Tuning a nanobody against an MmcQ/YjbR family protein

The starting design is a 122-residue nanobody that rests all three CDR loops, plus a little framework, against an MmcQ/YjbR family DNA-binding protein from Burkholderiales. Every structure and binding outcome here comes from a prediction model, with nothing measured in the lab.

Target sequence: MNYAKLVAHCKTLPHVEWERKWSNTLAFMVSRKMFALFILDEKDKPTDLWCKVDDDVFLSYTGQPGIRPAPYLARAKWIAMAPQAMSDAMAREVLGRARDLIFSKLPKRTQRALLAQHA

Starting nanobody: QVQLVETGGGLVQPGGSLRLSCTASGYTFSNYTDNWVRQAPGKGLEWLSGINWDGGDKYYVDSVKGRFTISRDNAKNTLYLQMNSLQPDDTAVYFCARMVLDDDGNLISLYWGQGTQVTVSS

Residues are numbered sequentially along each chain, not by an antibody scheme. The target's loop residue Y72 sits among the nanobody's T33, N35, G50, N52 and Y59, while the nanobody's W47 and M99 lean on target W22. Elsewhere the contacts are charged: the nanobody's D54 pairs with target R75, its D102 with target K33, and its D104 with target K52 and K105. Each mutant is built on and compared with the working design, meaning the best nanobody so far.

1. What happens with D57S and D102I? D57 in CDR2 only grazes target A70, Y72 and A74, while D102 in CDR3 forms a salt bridge with target K33. The pair is predicted to be very harmful, and the model cannot place the mutant reliably. Removing acids may weaken attraction to a site rich in basic residues, though neither substitution can be blamed alone.

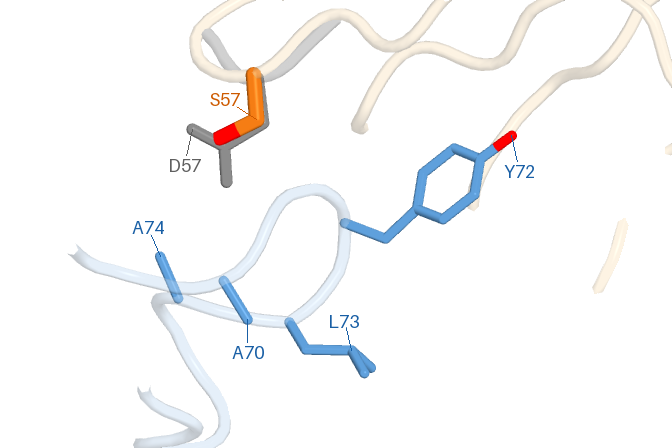
D57S overlaid on the earlier pose near target A70, Y72, L73 and A74, with the old side chain gray, the new one orange and target residues blue. Each close-up shows one of several predicted models, with close polar atoms joined by dashes; the text counts only contacts that most of the models share.

2. How do G50Q and G105Y fare? G50 in CDR2 hydrogen-bonds through its backbone to target Y72, and G105 in CDR3 brushes target M34, L73, A76 and W78. By the model, this mutant is far less likely to bind. No dependable pose emerges, perhaps because one or both glycines occupy tight spaces or allow a bend that larger residues resist.

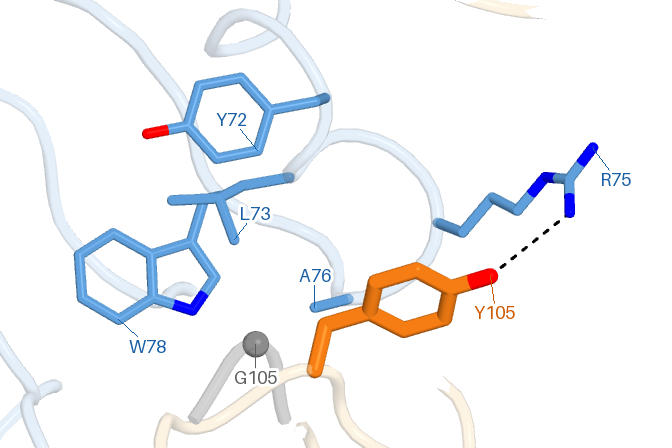
G105Y beside target Y72, L73, R75, A76 and W78.

3. What about D102E with G105L? Both lie in CDR3, where D102 pairs with target K33 and G105 skims the patch around target L73 and W78. The result is computed to be strongly unfavorable, with no clear binding position. Since glutamate keeps the charge, added bulk at 105 is the likelier culprit, although the longer acid could also matter.

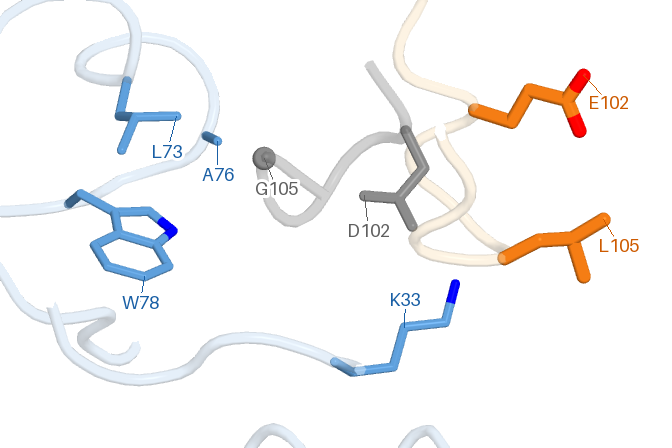
G105L and D102E overlaid on the earlier pose, with target K33, L73, A76 and W78.

4. What do T33N and G50L do? T33 in CDR1 rests against target Y72, the residue that G50's backbone bonds to. Together they are predicted to be very harmful. L50 now presses on that tyrosine, but N33 hardly reaches it. The nanobody's D57 gains a hydrogen bond to the tyrosine's backbone, while its N35 and W47 lose theirs to target Y72 and S23, respectively. The leucine may be crowding a closely fitted pocket.

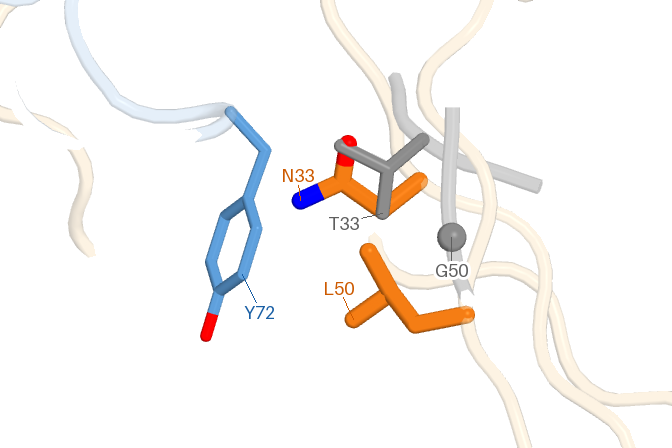
G50L and T33N around target Y72.

5. How does the design respond to D54E and N106Y? D54 in CDR2 pairs with target R75, while N106 in CDR3 lies against target K33 and M34 and hydrogen-bonds to the latter's backbone. Binding becomes much less likely, by the model, and the pose is uncertain. A bulky ring may be unable to mimic the amide's bond to that strand, though the lengthened acid could contribute.

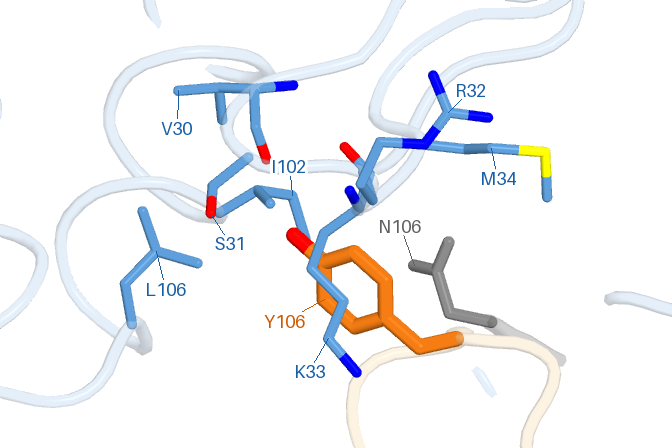
N106Y overlaid on the earlier pose, near target R32, K33, M34 and I102.

6. What follows from Y59L and D104S? Y59 in CDR2 hydrogen-bonds to target N24 and sits against target W50, P71 and Y72. D104 in CDR3 forms salt bridges with target K52 and K105, touches target I102, and bonds through its backbone to target W78. This combination is computed to be highly unfavorable. There is no trustworthy pose to inspect, but losing the negative charge beside the lysines is a plausible cause.

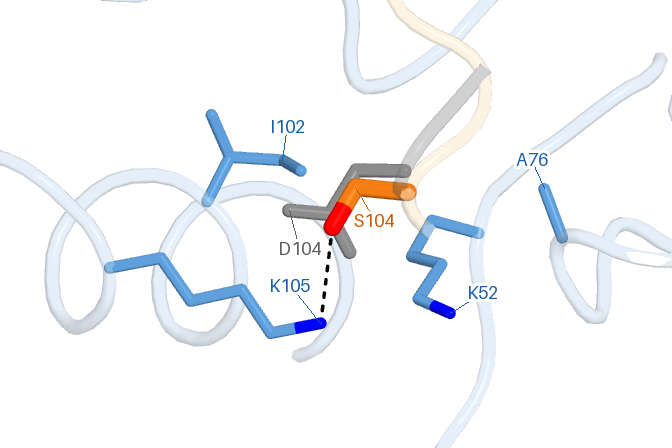
D104S with target K52, A76, I102 and K105.

7. Where do D57E and N106D lead? D57 lightly touches target A70, Y72 and A74, and N106 holds the backbone of target M34. The substitutions are predicted to be severely harmful, leaving no reliable pose. Aspartate has asparagine's shape but lacks its hydrogen-bond donor, which the target strand may need. The effect of E57 cannot be separated out.

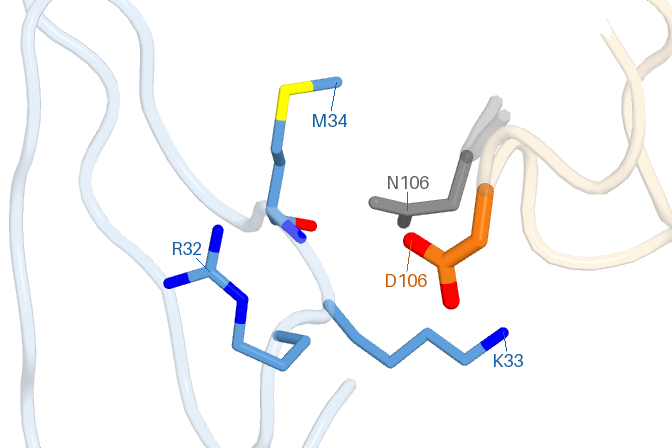
N106D overlaid on the earlier pose, beside target R32, K33 and M34.

8. What comes of W53Y and N106Q? W53 in CDR2 just reaches target R75, and N106 lies along target K33 and M34. The pair is predicted to be helpful and becomes the working design. Q106 preserves the old contacts, including the bond to the strand's backbone. Y53 hydrogen-bonds to target R75, which also gains contacts with the nanobody's N31 and S30 backbone. This cluster may explain the gain, which comes even though the nanobody's D54 and D102 lose their salt bridges.

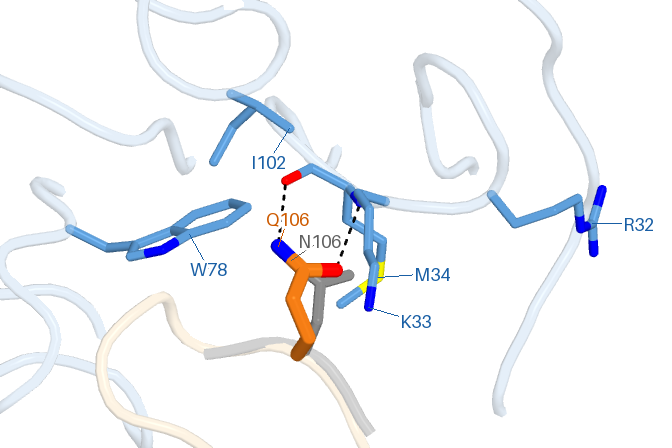
N106Q with target R32, K33, M34, W78 and I102.

9. How do N52W and Q106W play out? N52 in CDR2 now only grazes target Y72, while Q106 holds the strand at target K33 and M34. The mutant is far less likely to bind, by the model. It docks differently, with W52 on target R75 and A76, and W106 among target K33, F35, K52, L101 and I102. The large rings probably cannot fit the earlier arrangement.

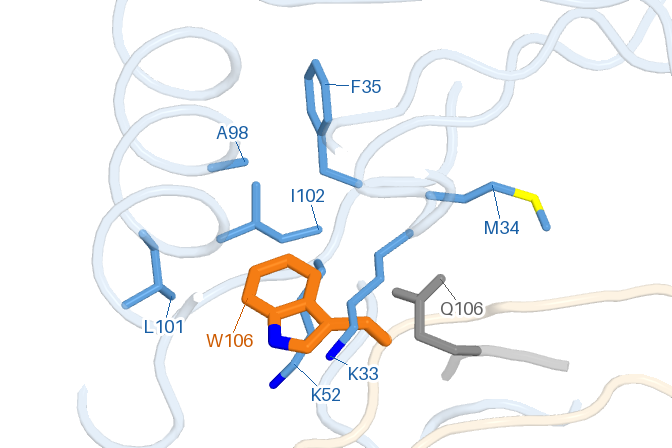
Q106W among target K33, M34, F35, K52, L101 and I102.

10. What is the effect of N52I with G105Y? Both original residues make only glancing contact, N52 with target Y72 and G105 around target L73 and W78. The effect is computed to be strongly unfavorable. The nanobody shifts, putting I52 on target R75 and Y105 on target R75 and A76, while its S30 and N31 let go of that arginine. Light contact evidently need not mean spare room.

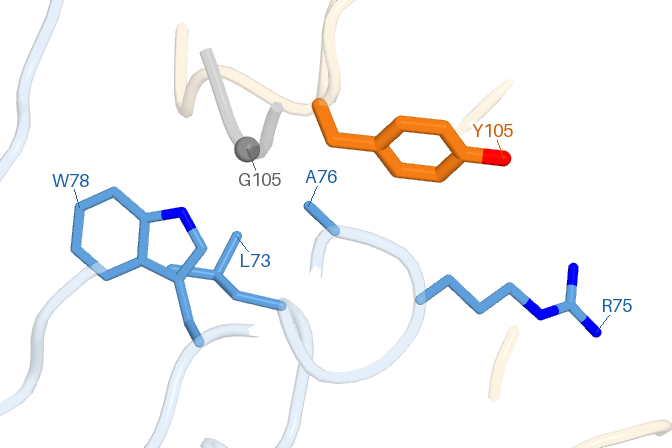
G105Y near target L73, R75, A76 and W78.

11. What if CDR3 takes Q106D and L107P? Q106 bonds to the backbone of target M34, and L107 skims target W22. The change is predicted to be very harmful. In a shifted pose, D106 pairs with target K52 and K105, the partners of D104 in the working design, and P107 meets target M34, L73 and W78. CDR1 loses contacts with target Y72 and R75, suggesting that the new acid, the rigid proline or both pull the loops out of register.

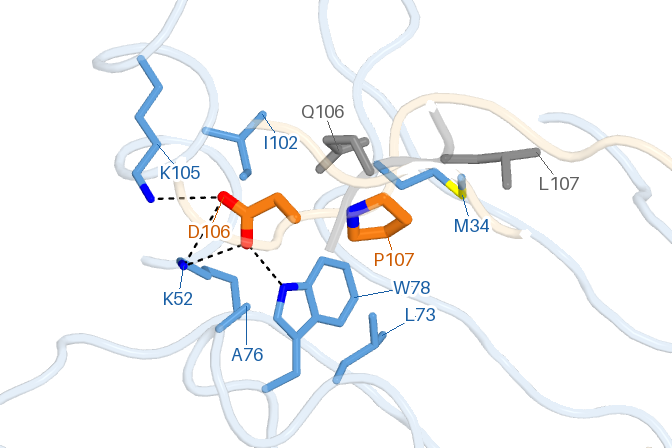
Q106D and L107P with target M34, K52, L73, W78, I102 and K105.

12. How do D57G and Y59W compare with the working design? D57 brushes the target around Y72, while Y59 bonds to target N24 and covers target W50, P71 and Y72. By the model, binding is much less likely. G57 makes no lasting contact, and W59 keeps the packing without the hydrogen bond. The nanobody's S30 and N31 also leave target R75, so a larger ring or a looser CDR2 may disturb the neighboring loop.

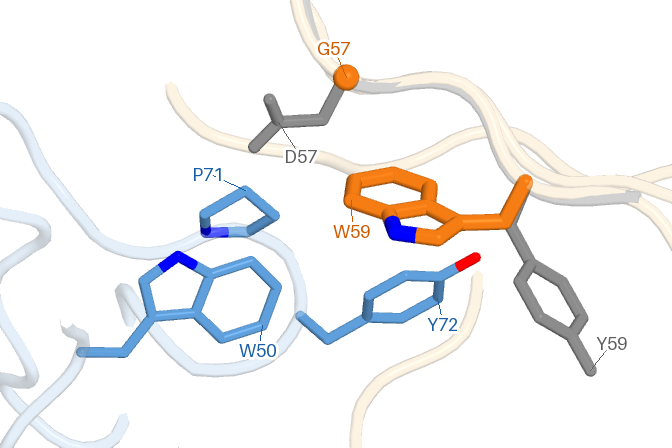
Y59W and D57G by target W50, P71 and Y72, with the old binder overlaid on the new pose.

13. What do Y59L and L101F bring? Y59 has the same hydrogen bond and packing, and L101 in CDR3 only skirts target Y72 and L73. This mutant is computed to be favorable, and both substitutions carry forward. L59 retains the packing, F101 settles on target L73, and the nanobody's N31 and D57 gain hydrogen bonds with target Y72. Better nonpolar fit may outweigh the losses, which include the bond to target N24 and the salt bridge to target K52. Y59L also appeared in mutant 6, making D104S the likelier problem there.

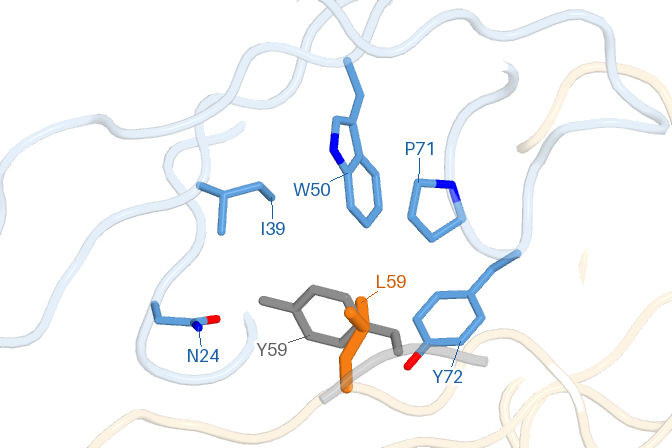
Y59L with target N24, I39, W50, P71 and Y72.

14. What about T33V and K58I? T33 rests on target Y72, whereas K58 in CDR2 has no consistent partner on the target. The mutant is more likely to bind, by the model, and takes over as the working design. V33 stays on the tyrosine and I58 remains out of steady contact. The nanobody's S30 regains its backbone bond to target R75, while its N31 loses the bond to target Y72. Valine is threonine's nonpolar look-alike and may suit the ring better, but an indirect effect of I58 is possible.

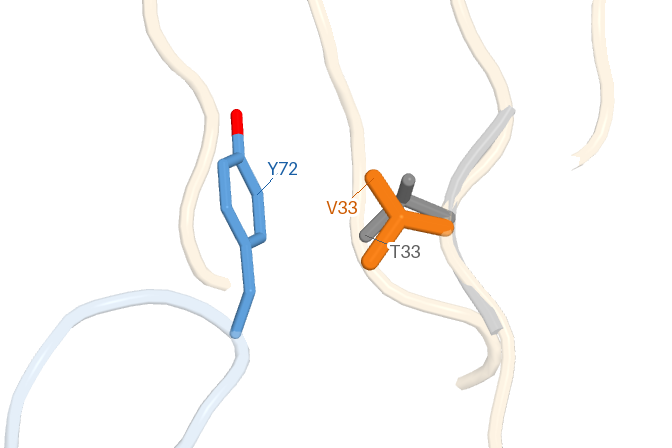
T33V next to target Y72.

15. How do N31W and D103M turn out? N31 in CDR1 leans on target R75, and D103 in CDR3 lightly touches target R75 and A76. They are predicted to be highly harmful. W31 covers both target residues and M103 merely grazes the alanine, but the nanobody loses its S30 bond and Y53 packing to the arginine. The tryptophan may be displacing its neighbors, and the lost negative charge could add to the cost.

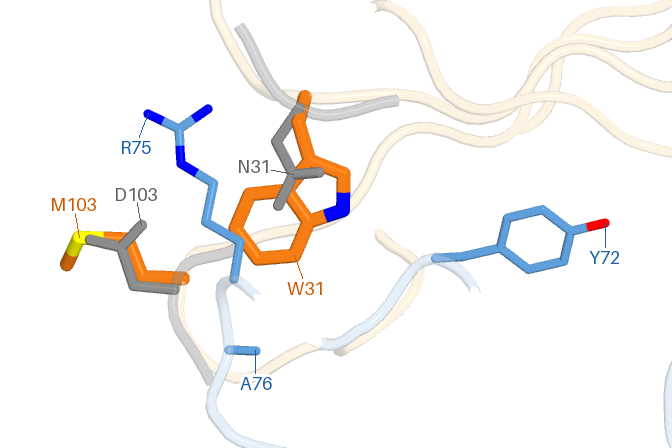
N31W and D103M near target Y72, R75 and A76.

16. What happens with S30Q and Y53D? S30 in CDR1 bonds to target R75 through its backbone, and Y53 both hydrogen-bonds to that arginine and lies against it. The pair is predicted to be harmless but no real help, so the working design stays. Q30 scarcely reaches the arginine, while the nanobody's D53 and D54 form salt bridges with it and N31 trades packing for a hydrogen bond. Charge pairing seems roughly to replace what is lost.

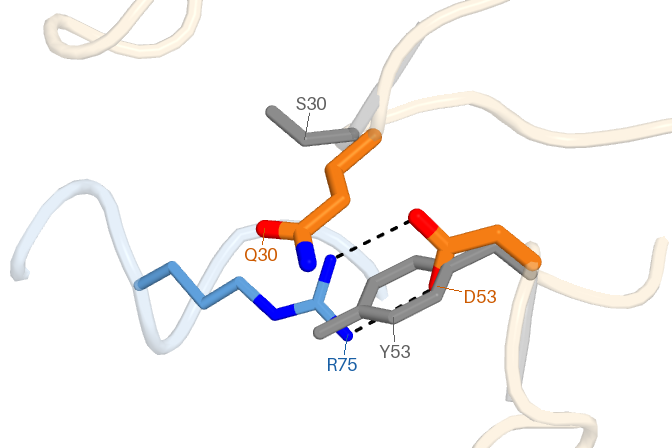
Y53D and S30Q around target R75.

17. What do Y53P and L59W do to the fit? Y53 holds target R75, and L59 nestles against target W50, P71 and Y72. The outcome is computed to be strongly unfavorable. P53 makes no stable contact, and W59 keeps only target Y72. Proline cannot supply tyrosine's hydrogen bond and may distort CDR2, while tryptophan may be too large for position 59, as mutant 12 also suggests.

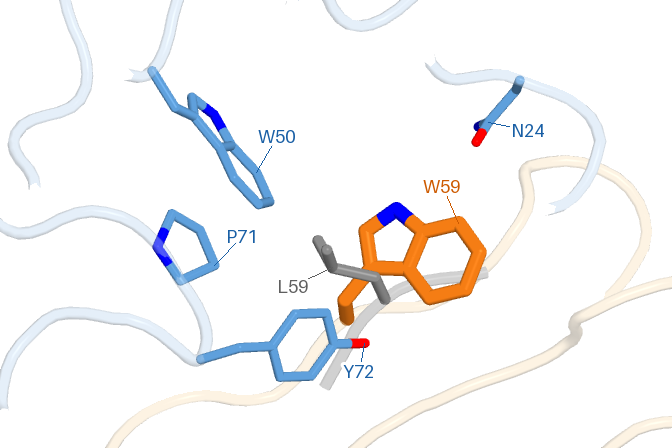
L59W with target N24, W50, P71 and Y72.

The best design overall is mutant 14, which carries T33V, W53Y, K58I, Y59L, L101F and N106Q. By the model, it is far more likely to bind than the starting nanobody, and its interface is predicted with confidence.

Final nanobody: QVQLVETGGGLVQPGGSLRLSCTASGYTFSNYVDNWVRQAPGKGLEWLSGINYDGGDILYVDSVKGRFTISRDNAKNTLYLQMNSLQPDDTAVYFCARMVFDDDGQLISLYWGQGTQVTVSS

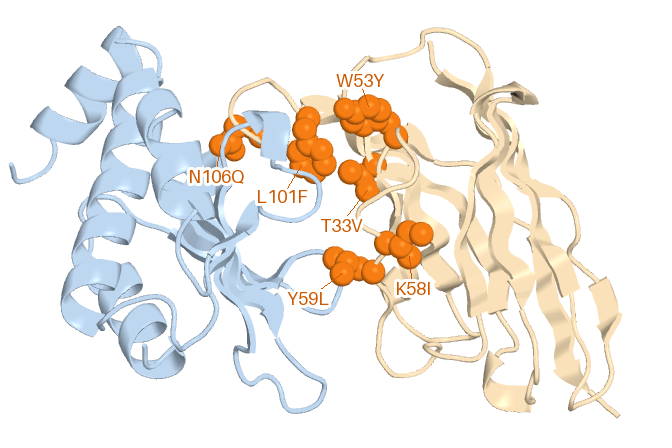
The whole final complex, with the target pale blue, the binder pale orange and side chains that differ from the start as orange spheres.

The predictions favor a binder that fits closely around target Y72, using V33, G50, N52, D57 and L59. Nonpolar side chains extend that surface, with the binder's F101 on target L73 and its W47 and M99 on target W22. Target R75 accepts either a hydrogen-bonding tyrosine at binder position 53, supported by S30 and N31, or an arrangement built on acids. In CDR3, the model prefers an aspartate at 104 facing target K105 and an amide at 106 that reaches the backbone of target M34.

Because substitutions come in pairs, these preferences for single positions remain inferences. The predictions argue against replacing the binder's glycines at 50 and 105 with larger residues, putting bulky nonpolar groups at 31 or 52, placing proline at 53 or tryptophan at 59, removing the acid at 104, or using an acid or aromatic ring at 106. They favor modest adjustments of size and polarity that preserve the pose over new contacts that displace it.